# A nanobody against the protease Prp

The starting design is a 124-residue nanobody whose three binding loops (CDRs) rest against a helix and neighbouring strands of ribosomal processing cysteine protease Prp. All structures and outcomes here come from computation, not measurement.

Target sequence: MIVVTMTQSSLTIDGHAARPAGVPAGNNIVCAAVSALTLTLIEGMRAVAGMRIDTEERDGRIRIGWMQMNEKGRALLDTWLIGIQNIRDSYGEITIL

Starting design: EVQLVESGGGVVQPGRSLRLSCAASGFTISYWSMHWVRQAPGKGLEWIGYIDYYGKTKYNPSLKSLVTISRDDSTNTLYLQMNSLRAEDTAIYYCAKGLVALETPNPLKYLDYWGKGTLVTVSS

Predicted complex (target, then binder):
């Protein structure tokens, strides 16, 4: 359901939508967890790693783009990937490309 | 769809060299840590080493002098060069996609996708 795609200059999370009204909370645990980790990653890349990043969010897709990755930024991204793996191990429904 | 397809295995005589290939599709190998792992008959998995997204290699210390990992970004292919093969190197050899660069004693935990493996038999 959720597809994570990484390139040298971007990270895209597809199939992650804002919770629509009326959706049971149980169906949104994965989306809530991914959203919390992703917002933390965005703030960490800017504030902790000092990266200049662009973000775009549209209809269940989040894209984070950068011109130049740095060591702190990649460490934050690796930590985020570990978090995504933990969510996938608990609930499934995530593909990482 | 992600696929990893190992090739180059077979029967070889002791003392010979062998190069294994791993053709990847569905993702770009140069952006991930790419690993080789082997499993000898009746044994557990043994991590061989990786090449990371910066092109740096790291090896299991017990195998470091015997193996070299490389990749060809233009063909999206990972390689394992093995030298001076011994009977104890008989194993199924797997390539695997890793999520993160590894500083951990448990490198297998973070492997995302695995190939089917290729059998290497070292026998006279």
């Amino acid at each position: 359901m959720i597809v994570v795609t990484m390139t040298q200059s971007s990270l895209t999370i597809d199939g992650h939508a804002a919770r629509p009204a009326g959706v049971p909370a149980g169906n949104n645990i994965v989306c809530a967890a991914v959203s919390a980790l992703t917002l933390t990653l965005i703030e960490g890349m800017r504030a902790v790693a000092g990266m200049r990043i662009d973000t775009e969010e549209r209809d269940g897709r989040i894209r984070i783009g950068w011109m130049q990755m740095n060591e702190k930024g990649r460490a934050l991204l690796d930590t985020w990937l570990i978090g995504i793996q933990n969510i996938r191990d608990s609930y499934g429904e995530i593909t990482i490309l | 769809e992600v696929q990893l397809v190992e090739s180059g295995g077979g029967v070889v005589q002791p003392g010979r060299s062998l190069r294994l290939s791993c053709a990847a599709s569905g993702f770009t190998i140069s952006y991930w840590s790419m690993h080789w792992v082997r499993q000898a008959p009746g044994k557990g998995l043994e991590w061989i080493g990786y090449i990371d997204y910066y092109g740096k290699t790291k090896y299991n210390p017990s195998l470091k002098s015997l193996v070299t990992i490389s990749r060809d970004d233009s063909t999206n292919t990972l390689y394992l060069q093995m030298n001076s093969l011994r009977a104890e190197d008989t194993a199924i050899y797997y390539c695997a996609k890793g999520l993160v660069a590894l500083e951990t004693p448990n490198p297998l935990k973070y492997l995302d996708y695995w190939g089917k493996g290729t059998l290497v038999t070292v026998s006279s």

Numbering is sequential along each chain, with no antibody scheme. Target residues are marked Prp; all others belong to the binder.

In CDR1, Tyr31 lies against Prp Met6, Thr7 and Gln8, and Trp32 against Prp Met6, Leu81, Ile96 and Leu97. Tyr53 of CDR2 meets the helix at Prp Arg74 and Asp78. CDR3 follows that helix, with Asp112 forming a salt bridge to Prp Arg88.

Each mutant is made from and compared with the reference, the best design so far. Its changes carry forward only if it improves on that reference.

## The strand surface and the adjoining helix

Does F27P/D112W/Y113R improve recognition of Prp?

Prediction: No, recognition is far worse. Phe27 and Tyr113 only graze the target in the reference, while Asp112 pairs with Prp Arg88, a salt bridge tryptophan cannot make. The mutant has no reliable pose, so any explanation is an inference from the old contacts.

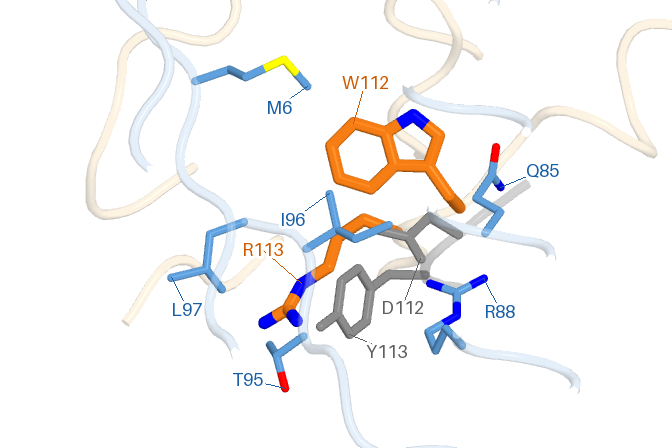
D112W and Y113R near Prp Arg88 and Ile96, with old side chains gray, new ones orange and target residues blue. These views use one predicted model apiece and draw its polar contacts as dashes; the discussion ignores those that don't recur across predictions.

How does W32F/T104P compare with the reference in predicted affinity?

Prediction: It falls far short, and its placement is uncertain. Phenylalanine may cover less of the hydrophobic patch beneath Trp32. Thr104 has no lasting contact, but proline there could reshape CDR3.

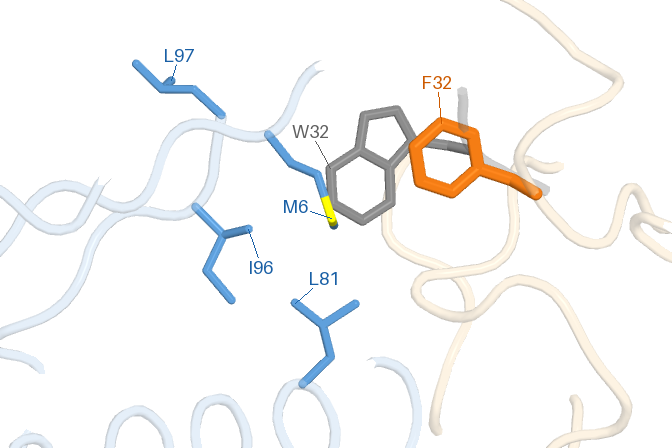
W32F beside Prp Met6, Leu81, Ile96 and Leu97.

Does Y31R/Y53G/A101K impair modelled binding?

Prediction: Yes, severely, leaving no dependable pose. Glycine cannot reproduce Tyr53's packing against Prp Arg74 or its hydrogen bond to Prp Asp78. Arg31 also puts a positive charge where a ring covered Prp Met6.

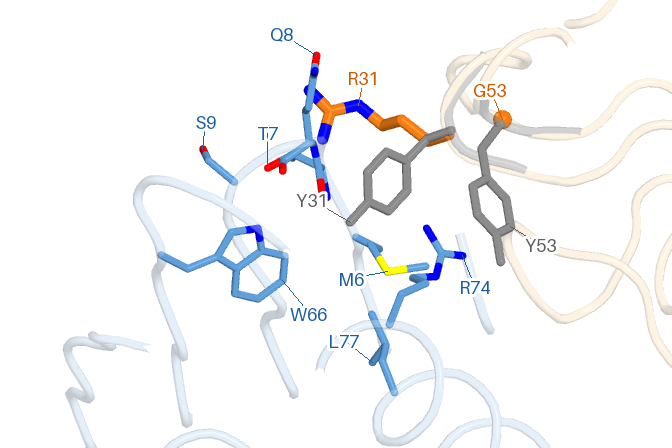
Y31R and Y53G overlaid on the reference pose, near Prp Met6, Gln8 and Arg74.

Is Prp recognized better with G26A/W32K/A101E/D112N?

Prediction: No, recognition worsens, and the complex is poorly defined. Lys32 brings charge to a hydrophobic patch, Glu101 may repel Prp Asp78, and Asn112 lacks the charge that attracted Prp Arg88.

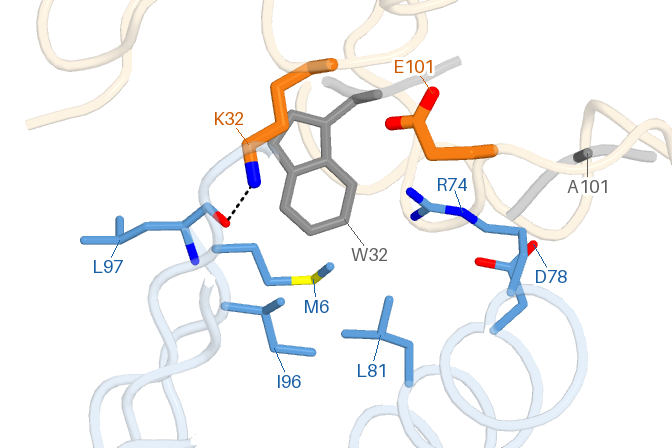
W32K and A101E near Prp Met6, Asp78 and Leu81.

Where does Y53F/Y110D/Y113T stand in expected affinity?

Prediction: Far below the reference, with no settled pose. Phe53 lacks the hydroxyl that bonded to Prp Asp78, and aspartate seems a poor substitute for Tyr110 against nonpolar Prp Ile82.

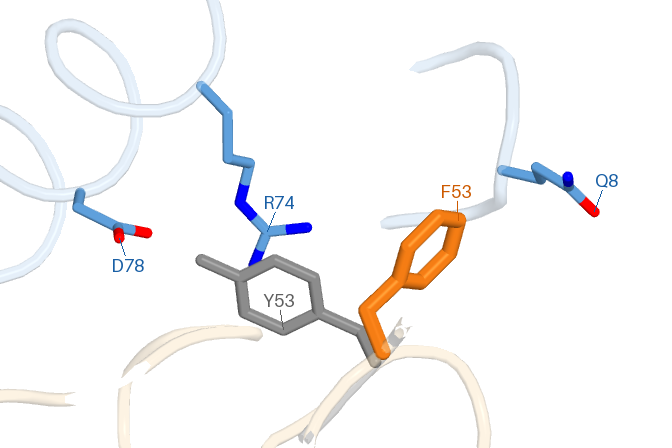
Y53F overlaid on the reference pose, near Prp Arg74 and Asp78.

Does W32I/V100R weaken predicted binding?

Prediction: Yes, greatly, and docking becomes uncertain. Isoleucine offers less surface than Trp32. Val100 lies against Prp Asp78, so arginine looks complementary, but it may be too long for the space.

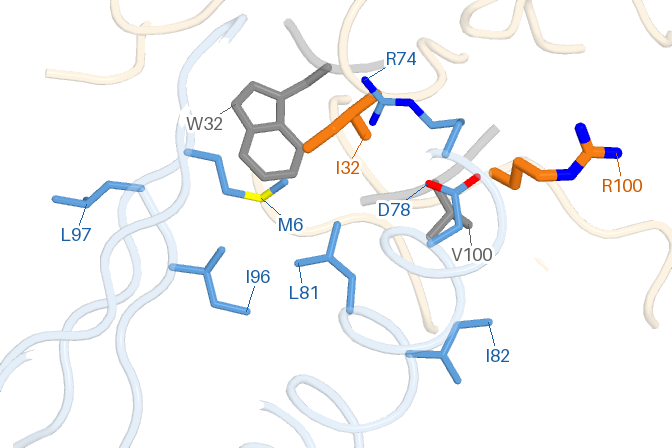
W32I and V100R near Prp Met6, Asp78 and Leu81.

Does G26L/Y31M/K97L/K109E enhance recognition?

Prediction: No, it declines steeply, without a trustworthy pose. Leucine cannot supply Lys97's hydrogen bond to the backbone of Prp Ile96, and Tyr31's ring is gone. Lys109 bonds to Prp Gln85 through its backbone, so that charge reversal is harder to interpret.

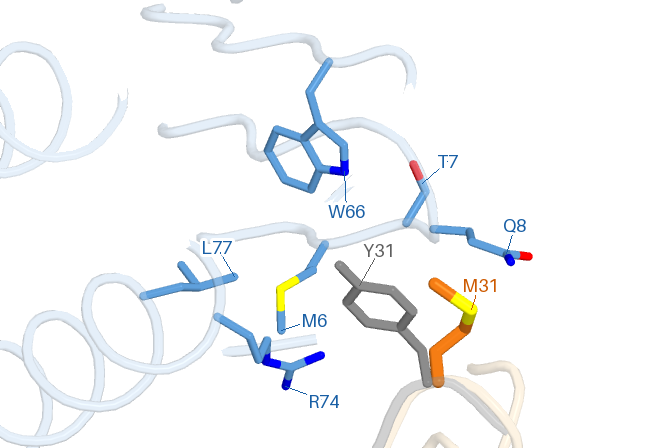
Y31M overlaid on the reference pose, beside Prp Met6, Thr7 and Gln8.

## CDR3 along the helix

How does the computed affinity of Y53W/V100H/D112Q/Y113S compare?

Prediction: It trails the reference badly, and no clear arrangement emerges. Larger side chains at positions 53 and 100 may crowd Prp Asp78, while Gln112 gives up the salt bridge.

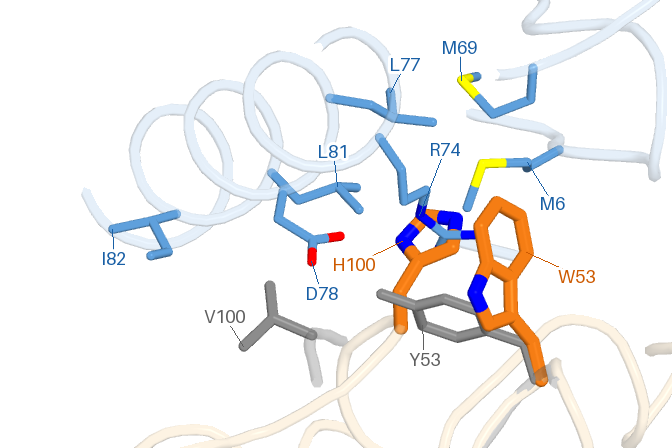
V100H and Y53W overlaid on the reference pose, near Prp Arg74 and Asp78.

Does V100I/A101G harm modelled binding?

Prediction: No, it improves binding, and this mutant becomes the reference. Ile100 keeps valine's contact with Prp Asp78 and also reaches Prp Ile82. Where Ala101 only brushed Prp Asp78, Gly101 makes a backbone hydrogen bond to it. The extra carbon plausibly fills space while glycine lets the backbone approach, though neither change is tested alone.

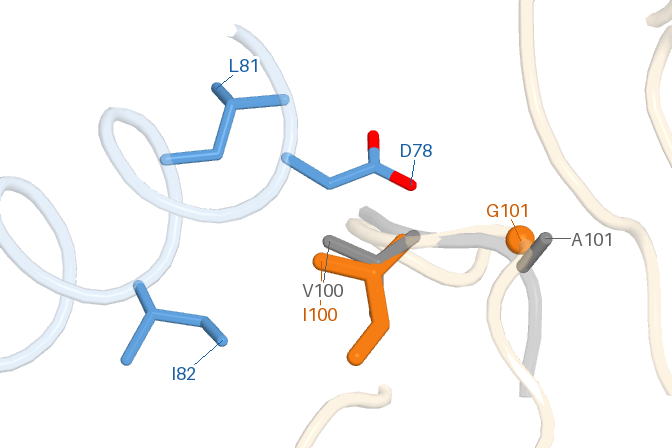
V100I and A101G beside Prp Asp78, Leu81 and Ile82.

Does Y110T/D112W give better recognition?

Prediction: No, much poorer, with the pose unresolved. Threonine may be too short to replace Tyr110 on Prp Ile82, and the charge pairing with Prp Arg88 is again removed.

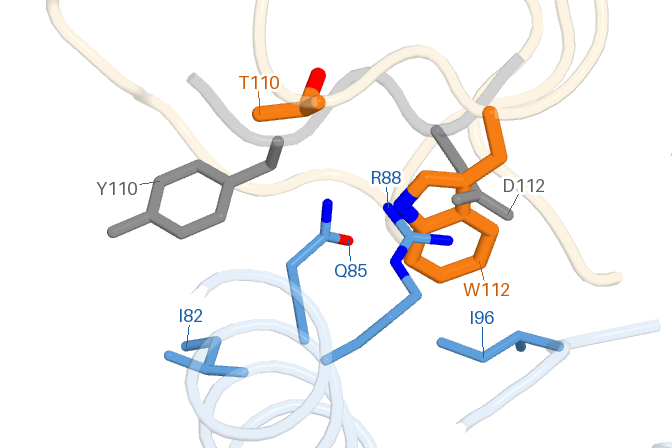
D112W and Y110T near Prp Ile82 and Arg88.

How does F27G/W32L/L102I/D112L fare in predicted affinity?

Prediction: Far worse than the reference, with no credible placement. Phe27 and Leu102 make only glancing contacts, so losing the ring at 32 and the charge at 112 may matter more.

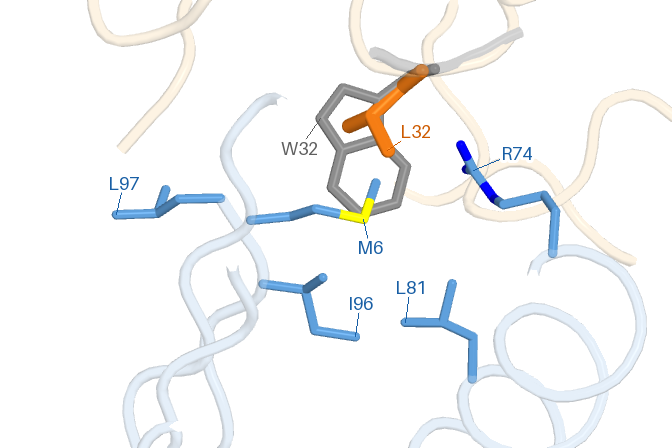
W32L overlaid on the reference pose, near Prp Met6, Leu81 and Leu97.

Does L99Q/K109L compromise expected binding?

Prediction: Yes, heavily, and the binder cannot be placed reliably. Leu99 rests on Prp Gln85 and Ile96, where polar glutamine may be costly to bury. Leu109 could in principle retain lysine's backbone bond to Prp Gln85, so its role is unclear.

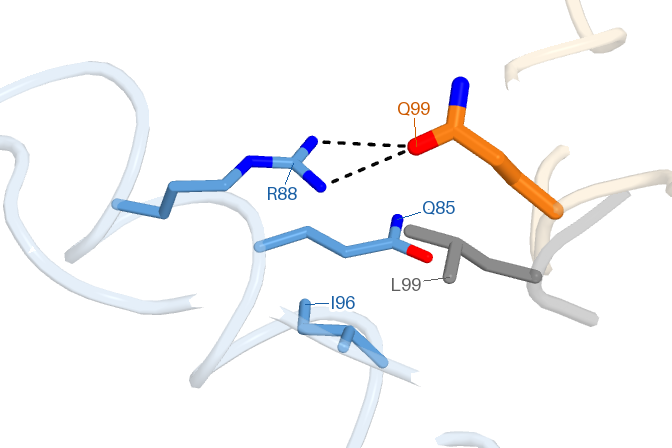
L99Q near Prp Gln85, Arg88 and Ile96.

Does L102I/Y110F improve recognition?

Prediction: No, recognition worsens. Phe110 still meets Prp Ile82, and Ile102 turns a marginal contact into packing on Prp Ala75 and a backbone bond to Prp Asp78. However, Lys97 loses its bond to Prp Ile96. These mixed shifts do not clearly explain the decline.

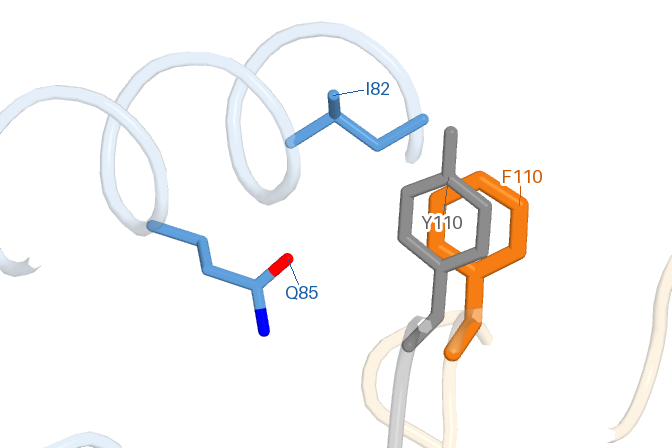
Y110F beside Prp Ile82 and Gln85.

## CDR1 and the interface rim

How does Y31V/W32Y/P105V compare in modelled affinity?

Prediction: It outperforms the reference and replaces it. Val31 preserves Tyr31's contacts, and position 105 still makes no steady contact. Tyr32 gives up tryptophan's packing on Prp Leu81 and Ile96 but hydrogen-bonds to the backbone of Prp Leu97, suggesting that a ring with a polar tip suits this spot.

Elsewhere, Phe27 gains packing on Prp Leu97, Ser30 a hydrogen bond to Prp Gln8, and Tyr53 packing on Prp Met69. The gains apparently outweigh the loss of the Lys97 and Lys109 hydrogen bonds and the Asp112 salt bridge.

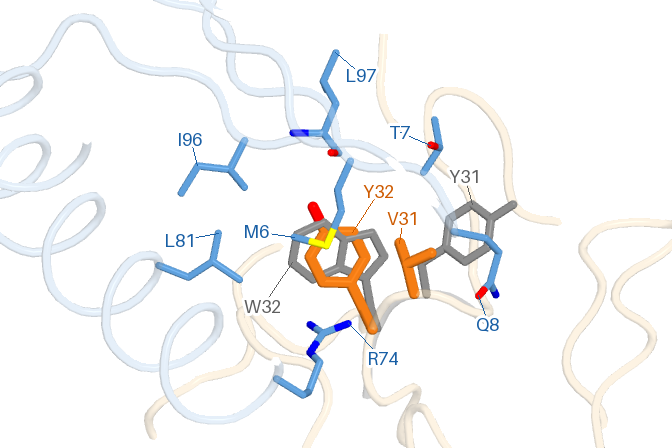
W32Y and Y31V near Prp Met6, Gln8 and Leu97.

Does V31Y/I100V impair predicted binding?

Prediction: Yes, sharply, although both residues come from the starting design. Tyr31 adds a bond to the backbone of Prp Gln8, but Val100 misses Prp Leu81, which Ile100 reaches in this reference. The new Phe27 and Tyr53 packing also disappears. Looser packing may cost more than the bond returns.

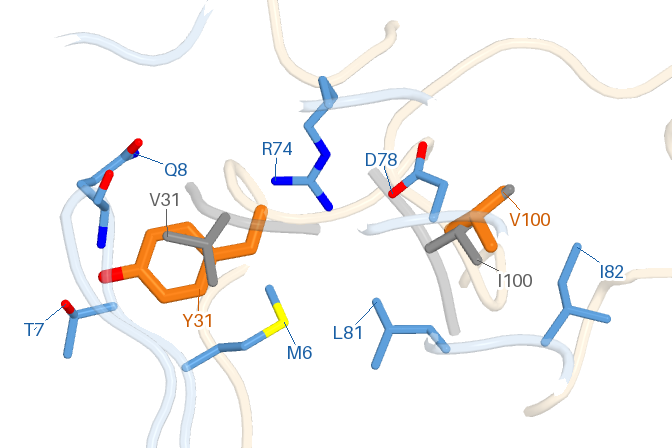
V31Y and I100V near Prp Gln8, Asp78 and Leu81.

Is recognition enhanced by T28D/Y54S/L102G/N106E?

Prediction: Yes, it improves, making this the new reference. None of the new residues holds a steady contact. Thr28 and Tyr54 were marginal and Asn106 was unengaged, but Leu102 lay against Prp Arg74 and bonded to Prp Asp78.

Ile100 now gains Prp Met6 and Arg74, and Leu99 gains Prp Asp78, while Val31 and Tyr32 shed some contacts. Trimming the rim may let CDR3 settle more closely.

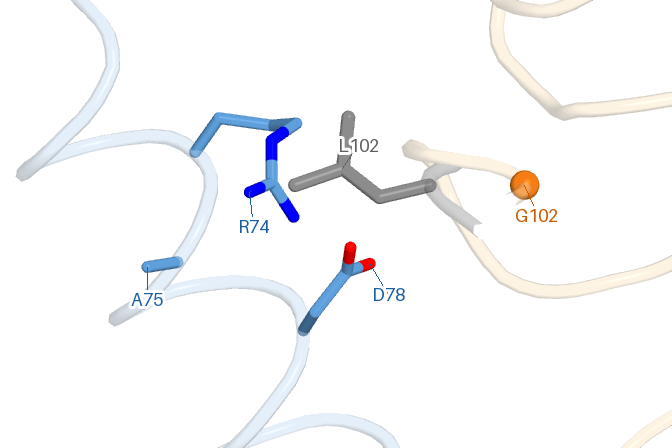
L102G near Prp Arg74, Ala75 and Asp78.

## The centre of the interface

Where does Y32T/I100D/Y110R stand in computed affinity?

Prediction: Far behind the reference, with no convincing pose. Asp100 puts a negative charge where isoleucine sat among hydrophobic residues and beside Prp Asp78, which probably repels it. The rings covering Prp Leu97 and Ile82 are also lost.

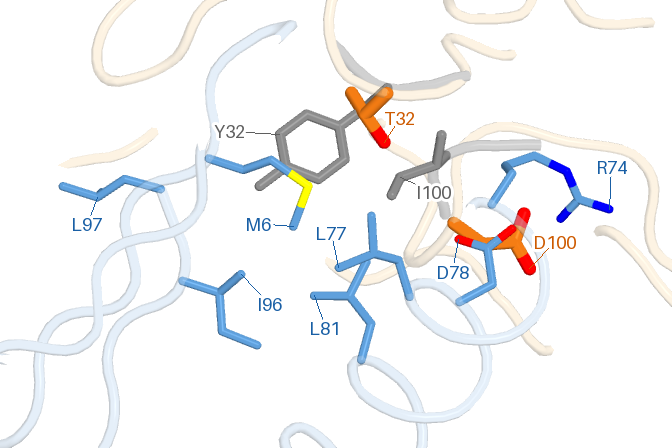
I100D and Y32T overlaid on the reference pose, near Prp Asp78, Leu81 and Leu97.

Does Y32V/K97M/L99Y/Y110I reduce expected binding?

Prediction: Yes, drastically, leaving the pose in doubt. Valine cannot make Tyr32's side-chain bond to Prp Leu97, and tyrosine may overfill Leu99's place against Prp Asp78, Leu81 and Ile82. Lys97 hardly touches the target in this reference, but losing Tyr110's ring could contribute.

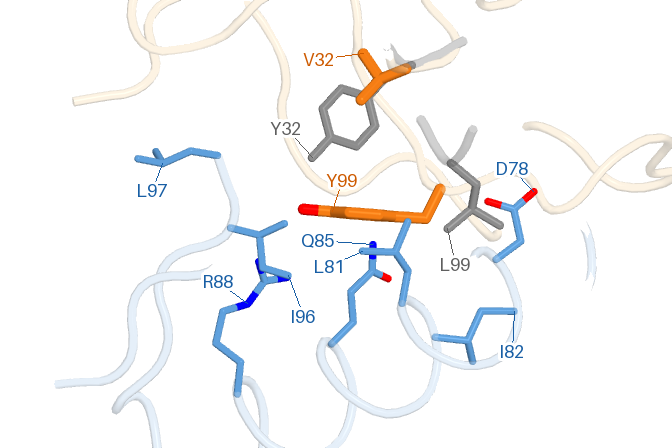
L99Y and Y32V overlaid on the reference pose, near Prp Leu81, Ile82 and Leu97.

## What the Prp surface wants

The best design carries T28D/Y31V/W32Y/Y54S/V100I/A101G/L102G/P105V/N106E. It is predicted to be far better than the start, with a confidently modelled interface.

Final design: EVQLVESGGGVVQPGRSLRLSCAASGFDISVYSMHWVRQAPGKGLEWIGYIDYSGKTKYNPSLKSLVTISRDDSTNTLYLQMNSLRAEDTAIYYCAKGLIGGETVEPLKYLDYWGKGTLVTVSS

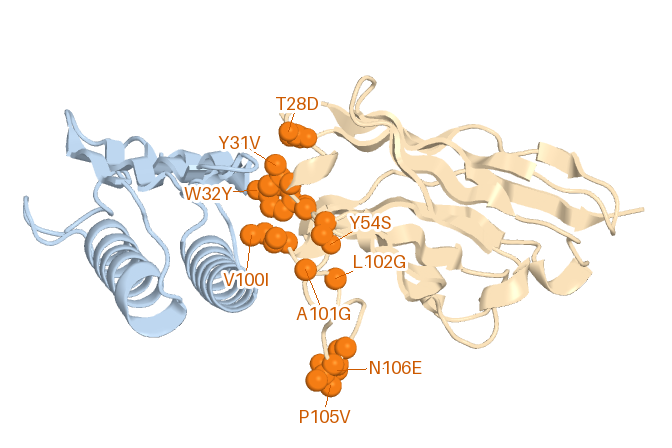
The final complex, with Prp pale blue, the binder pale orange and side chains that differ from the start as orange spheres.

Along the helix, the predictions favor aliphatic side chains followed by glycine. Leu99 covers Prp Asp78, Leu81 and Ile82, while Ile100 spans Prp Met6, Arg74, Leu77, Asp78 and Leu81. The backbones of Ile100 and Gly101 hydrogen-bond to Prp Asp78. Flanking them are Tyr53 on Prp Arg74, Tyr110 on Prp Ile82, and acidic Asp112, whose salt bridge to Prp Arg88 is present again in the final model.

At the strands, they favor an aromatic hydrogen-bond donor at 32, with Tyr32 and Phe27 both meeting Prp Leu97. Compact Val31 suffices against Prp Met6 and Thr7, and polar Ser30 bonds to Prp Gln8. Small residues are accommodated at rim positions 54 and 102.

The predictions disfavor mutants with a nonaromatic residue at 32, a polar or bulky one at 99, charge at 100, or replacements for Tyr53, Tyr110 or Asp112. Because every mutant combines changes, these preferences are inferred from combinations, and no single change has an established effect.